The target is an acyl carrier protein from an unclassified Roseateles: MSTTTTEISQTLKTCLSGLAQGGAEVDLVNEDTNLFDVGIDSMNMTELVLRIEERFGLMLMPEELSADLFTRYGRLVDFVQRKLTHE

The starting binder is an antibody Fv, with a heavy chain (HC) and a light chain (LC): VH: QVQLVQSGAEVKKPGSSVKVSCKASGGSVVKRIIGWVRQAPGQGLEWVGSVYQMYGITNYARKFQGRVTITADKSSNIAYMELTSLRFEDTAVYYCARLGLYNLLQPDKIKDGDRHVWGQGTTVTVSS VL: QSALTQPPSASGSPGQSVTISCTGTYNDVGLLNYISWYQQHAGKVPKLMIFEVSYRPSGVPDRFSGSKSGNTASLTVSGLQAEDEADYYCSSTPGSVLYRVFGGGTKLTVL

Co-folded model of the target and the binder:
């Protein structure tokens, strides 16, 4: 586990703020969390993506985004890490 | 460098419409959020709305809902803001802005193409 | 009425520090860290000085700093110089990155 992965996860959790229904679930998010279980849905997923773009300085194409990225939080973290290293 | 060049000043009568253009060079208008901000004479900044054309989404400030349409055209690389049913209080400078992308992990390493960029502004005067 | 409240004016002498406040609701300011500050000289386009509460884009002097406590964000301009005389606006993104709200602006005068 690298410090870069930890920093990505910390920043990514800030992107979830205000989107997770039911309050404090962001603090409980770990690499195995299905984000659809903590309040992400088709309506707010776009907002999450836009927040990821703004906070990581990324340009994400819609065809790069699949629901599978959001069914396991660790997969989303790895995706962001790959985008940052390929910039 | 990304640059935004807006269309020229407009003088309009109340009840008419205006369509302001915002042409980008060095960066895409459809692959970034393009926002519109206005400033009435001697007044502060006021958000009008935005478009992110690649995702097919817009957002309009409640004050302008129903009177504003914001679009972006991929082929010309021009964004547009159209405001209808103009009133005297719509007299303002209208700015487009291409919103920046900033990496919070390395905030000192912002690429030129990712900086927040403003157009030069378009003066719209509504008078009879 | 602006969603974010700023003092209409502020002043300081060269070399001093001035702090400009930006107060809103929990949803406008307290909940998220999407707070930006813009500088606008007379007759010029606005310039982004601070994003994400406290981060400076490259090319912005480190004498400009930002912070947040509760529902109030603050911009501090230290070591005041004549060229700092301008209008300053805070902005936030309540709920969506597609939507911005602005404070009413603060005219900073360098005495």

The site centers on the target's helical stretch from T46 to F56, which mixes charged E47, R51, E53, E54 and R55 with hydrophobic V49 and L50. It extends through G57 to L65 and takes in E7, I8, S17 and E87 nearby. Numbering is sequential along each chain, and residues without HC or LC belong to the target. Every structure and binding outcome here comes from computation, not experiment.

What does HC K31S do? The lysine, in CDR-H1, rests against M59. Predicted binding is essentially unchanged, so the baseline stays. Serine still touches M59, suggesting that this contact needs neither the long side chain nor its charge.

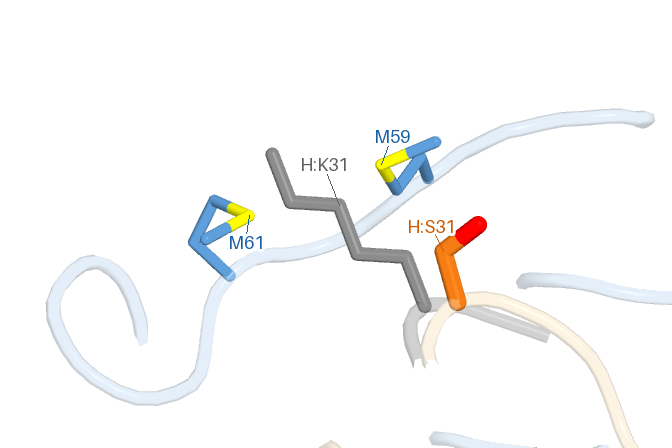
HC K31S near M59 and M61, with the old side chain in gray, the new one in orange and target residues in blue. Throughout, dashed lines are the polar contacts of just the one model drawn; the text counts only contacts that most of the models share.

How does HC L101F/L105A fare? Both leucines are in CDR-H3, with HC L101 against E53 and G57, and HC L105 against E7, I8 and F56. The pair is predicted to destabilize the complex severely. Phenylalanine keeps E53 but loses G57, while alanine gives up E7 and I8, retains F56 and meets T3. Crowding at one position or lost hydrophobic cover at the other could be responsible.

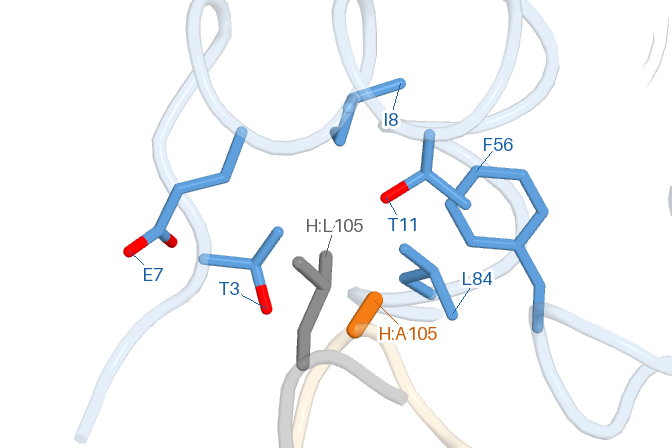
HC L105A with T3, E7, I8 and F56.

What about LC Y34L/R100Y? LC Y34, in CDR-L1, lies against R51 and R55 and hydrogen bonds to the latter. LC R100, in CDR-L3, forms a salt bridge with E54. This round ranks far worse, and neither new residue can be placed with confidence. Removing both a ring suited to arginines and a charge suited to glutamate probably leaves the helix poorly matched.

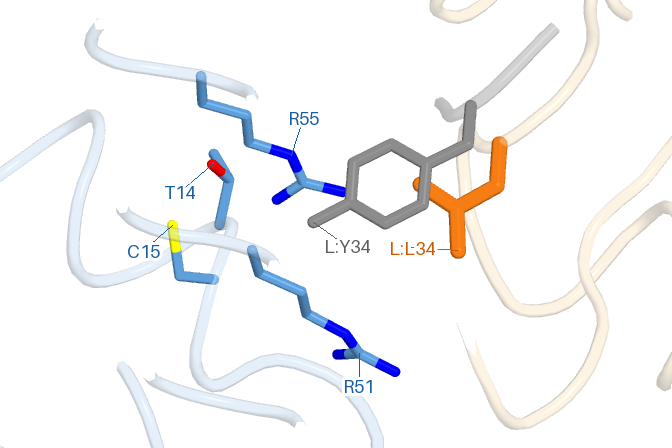
LC Y34L with R51 and R55.

What happens with HC K31S/L101A/Q106K? HC K31 touches M59, HC L101 touches E53 and G57, and HC Q106 has no lasting target contact. Computed binding goes up, and all three mutations enter the baseline.

Serine keeps M59, alanine sits against E54 and G57, and the new lysine makes no consistent contact. Elsewhere, HC R32 gains a hydrogen bond to the L58 backbone, HC Y55 reaches V49 and LC L32 reaches R51. A smaller residue at HC 101 may let the loops settle closer. Although HC K31S was neutral alone, this round cannot assign the gain to any one mutation.

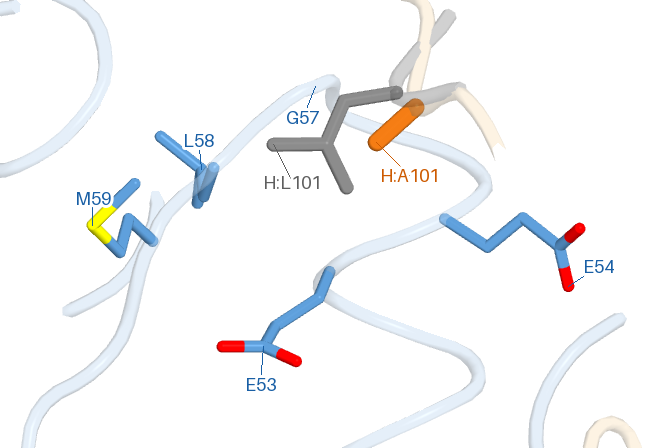
HC L101A with E53, E54, G57 and L58.

Next, what does HC Y102F/L104F change? These CDR-H3 residues make backbone-to-backbone hydrogen bonds, HC Y102 with E54 and G57, and HC L104 with R55, which it also leans on. The mutations are expected to reduce affinity sharply. The backbone bonds survive, but HC F104 trades packing on R55 for T11. HC R32 loses L58, HC Y55 loses L65 and HC L105 loses I8, so the side chain changes may shift the wider fit.

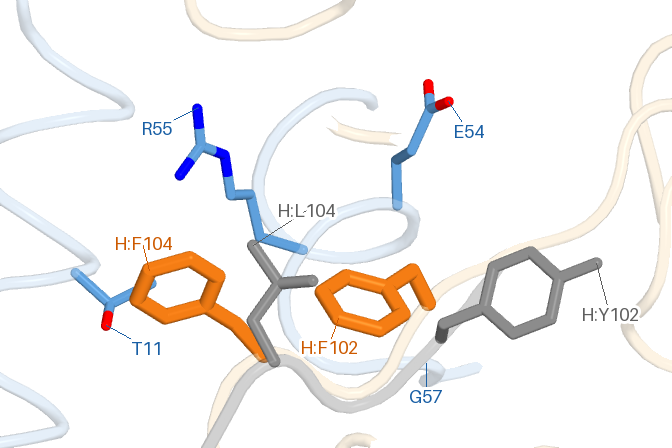
HC Y102F/L104F with T11, E54, R55 and G57.

And HC Y55H/L104Q? HC Y55, in CDR-H2, nestles among V49, L50, P62 and L65 and hydrogen bonds to the L60 backbone, while HC L104 lies along R55. Computed binding goes down steeply. Histidine keeps the L60 bond and adds one to E53, and glutamine adds one to R55. However, histidine no longer reaches V49 or L65, and the HC R32 bond to L58 disappears. The new polar contacts apparently cannot repay the lost packing.

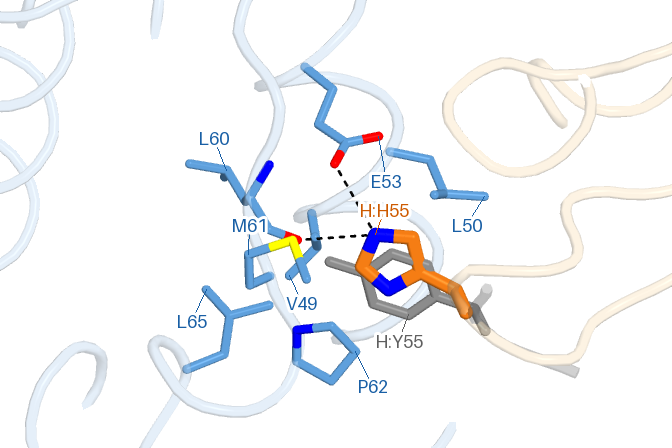
HC Y55H with V49, L50, E53, L60, P62 and L65.

Where does HC M54L/I57V land? Both positions are in CDR-H2, where HC M54 contacts M61 and P62, and HC I57 only grazes T46 and L50. The pair is predicted to improve binding and joins the baseline. The new residues keep the same partners, and HC Y55 now also touches T46. Slightly more compact hydrophobic side chains may help the loop seat, though the contacts change too little to say much.

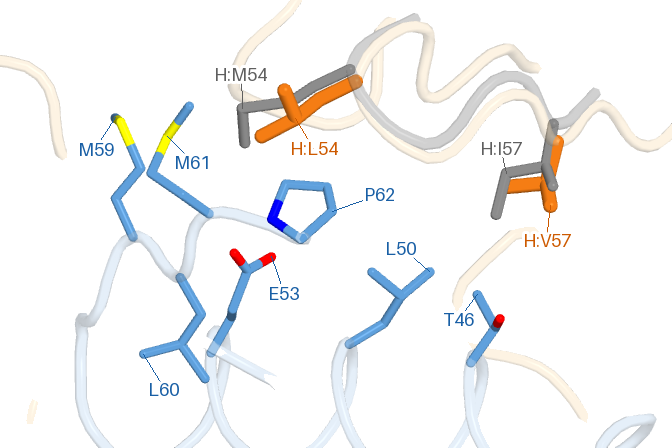
HC M54L/I57V with T46, L50, M61 and P62.

What comes of combining HC Y52D with LC Y34H? HC Y52, in CDR-H2, touches L50 and E53 and hydrogen bonds to E53. LC Y34 lies against R51 and R55. The combination is predicted to impair binding badly, with no reliable placement for either new residue. Aspartate would put a negative charge beside E53, and histidine offers the arginines a smaller ring. Either could contribute.

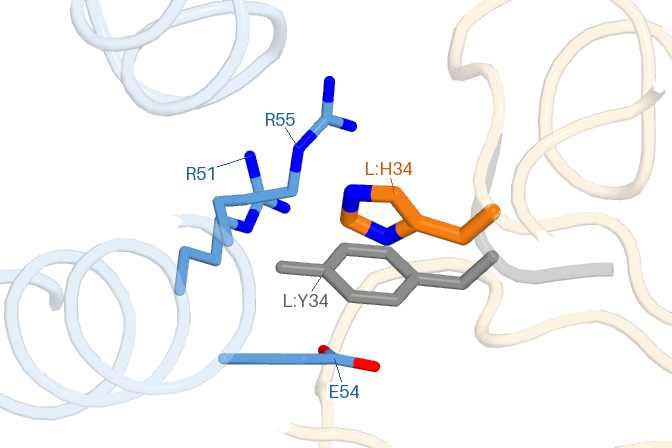
LC Y34H with R51, E54 and R55.

How does HC D114S play out? This CDR-H3 aspartate just brushes G57. The mutant ranks worse. Serine makes no lasting target contact, but so small a change at the interface hardly explains the result. The aspartate may help hold the loop's shape.

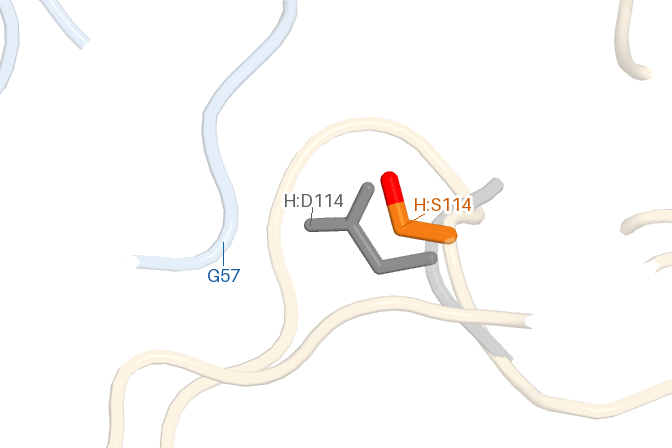
HC D114S near G57.

What is the effect of LC L31Y/S96N? LC L31, in CDR-L1, is only marginally in touch with S17 and G18, while LC S96, in CDR-L3, hydrogen bonds to E47. Expected affinity is greatly reduced. Tyrosine settles on G18 and bonds to its backbone, but asparagine scarcely reaches E47. Backbone bonds from LC G95 to R51 and from HC Y102 to G57 also vanish. A gain at the rim seems to come at the expense of more central contacts.

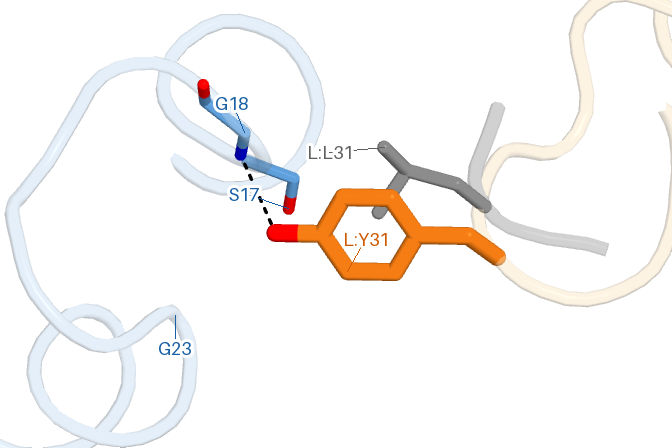
LC L31Y with S17, G18 and G23.

What does HC L105P do on its own? In the current baseline, this leucine touches T3, E7 and I8. Proline is predicted to destabilize the complex by a wide margin. It retains only T3, and its neighbors slip too: HC Y102 loses its bond to G57, HC N103 leaves F56 and HC L104 stops packing on R55. Proline's short, rigid ring probably both removes cover and distorts the loop.

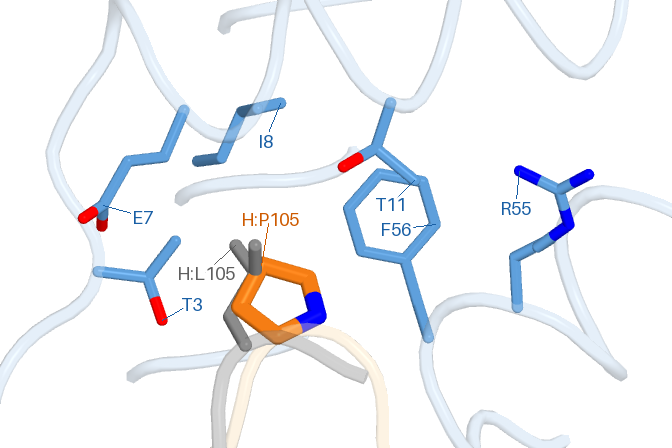
HC L105P with T3, E7, I8, R55 and F56.

How about HC Y102N/L105W? The tyrosine bonds through its backbone to E54 and G57, and the leucine covers T3, E7 and I8. The result ranks far worse. Tryptophan spreads across T4, E7, I8, F56 and L84, while asparagine makes additional contact with E54 but loses the G57 bond. The broader footprint may be a poorer fit, or losing the tyrosine may outweigh it.

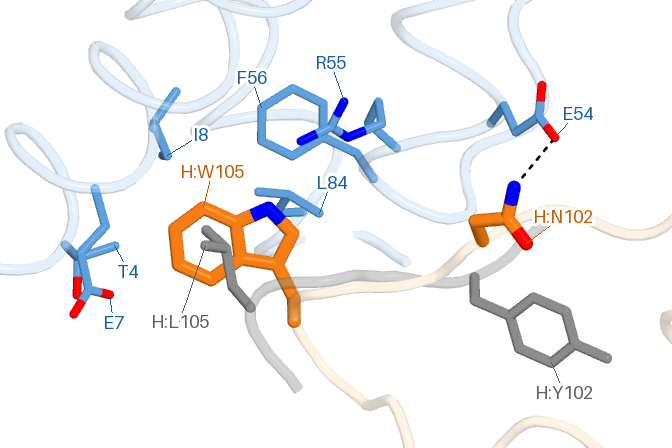
HC Y102N/L105W with T4, E7, I8, E54, F56 and L84.

What follows from HC A101K/Y102I together with LC S96N? HC A101 sits against E54 and G57, HC Y102 bonds to their backbones, and LC S96 bonds to E47. Computed binding drops a long way. Lysine reaches G57 and bonds to the L58 backbone, while HC R32 loses its own bond there and HC S31 leaves M59. Isoleucine preserves the backbone bonds, but asparagine again gives up the E47 bond. Lysine may be displacing CDR-H1, consistent with HC 101 having little room, though the mutations cannot be separated.

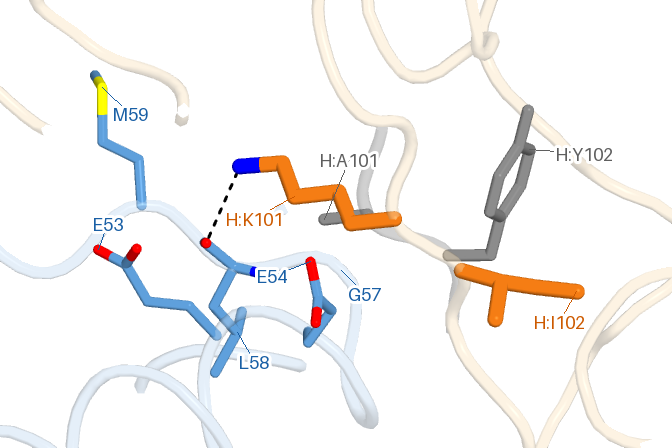
HC A101K/Y102I with E54, G57, L58 and M59.

What does HC Y52R bring? The tyrosine lies against L50 and E53, with a hydrogen bond to E53. Arginine is expected to enhance affinity and is carried into the baseline. It keeps L50 and forms a salt bridge with E53, while HC V57 now packs against T46. Its long stem and positive tip likely suit this hydrophobic and acidic pairing, which also fits the poor round that included aspartate here.

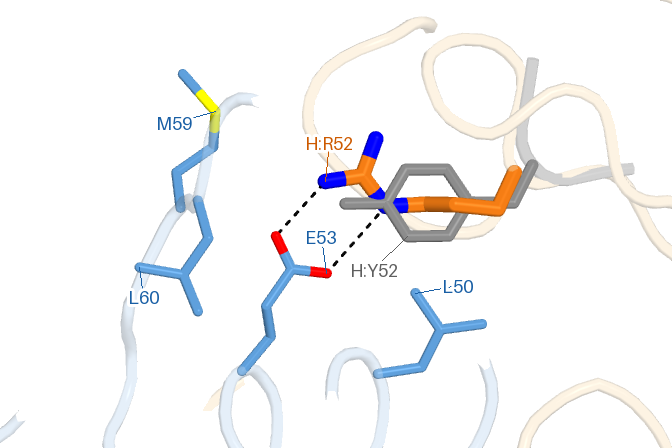
HC Y52R with L50 and E53.

And what of HC L54R? The leucine now touches M59, M61 and P62. This mutation is predicted to impair binding, so the baseline stands. Arginine keeps M61 and P62 but loses M59, which HC R32 picks up, and the HC Y102 bond to G57 goes. This nonpolar patch offers no acidic partner, which probably explains why leucine and methionine suit it.

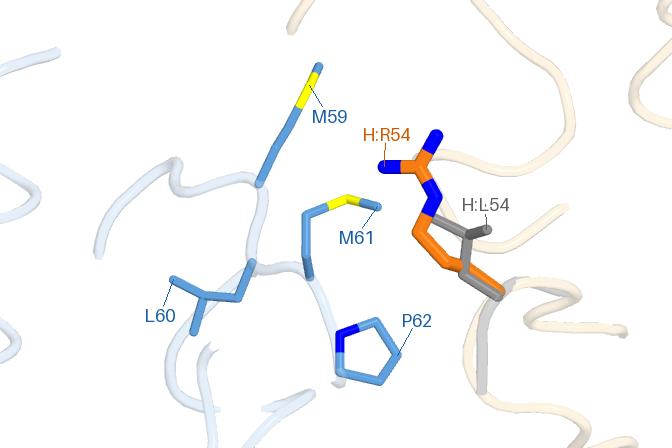
HC L54R with M59, M61 and P62.

The best design carries HC K31S/Y52R/M54L/I57V/L101A/Q106K and ranks far better than the start, with a confidently predicted interface: VH: QVQLVQSGAEVKKPGSSVKVSCKASGGSVVSRIIGWVRQAPGQGLEWVGSVRQLYGVTNYARKFQGRVTITADKSSNIAYMELTSLRFEDTAVYYCARLGAYNLLKPDKIKDGDRHVWGQGTTVTVSS VL: QSALTQPPSASGSPGQSVTISCTGTYNDVGLLNYISWYQQHAGKVPKLMIFEVSYRPSGVPDRFSGSKSGNTASLTVSGLQAEDEADYYCSSTPGSVLYRVFGGGTKLTVL

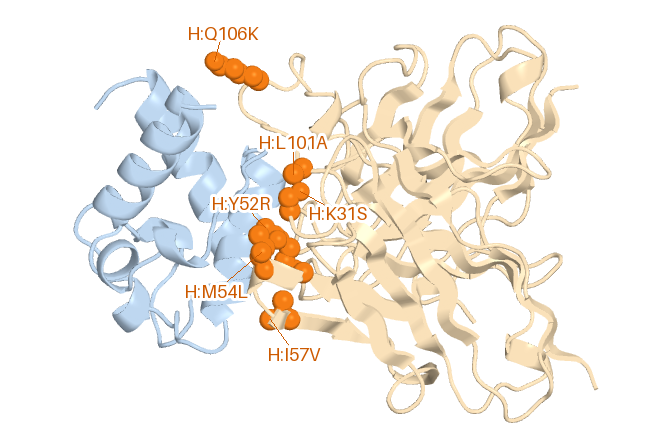
The final complex, with the target in pale blue, the binder in pale orange and side chains that differ from the start as orange spheres.

The predictions favor a binder that answers the charges on the target's central helix. The clearest case is arginine at HC 52, against E53 and L50. The best design also keeps LC R100 against E54, LC E52 and LC Y34 against R55, and LC S96 against E47, with HC K111 meeting E87 farther out. Beside the helix, the preference turns to hydrophobic packing: leucine at HC 54 over M59, M61 and P62, and tyrosine at HC 55 among V49, L50 and L65.

In CDR-H3, the favored arrangement has a small residue at HC 101, tyrosine at HC 102 and leucines at HC 104 and 105, with backbone bonds to E54, R55 and G57. Much of this rests on combined mutations, so individual preferences remain tentative. The single mutations argue against proline at HC 105, arginine at HC 54 and replacing HC D114 with serine. More broadly, the predictions discourage adding bulk or hydrogen bonds at the cost of the existing fit.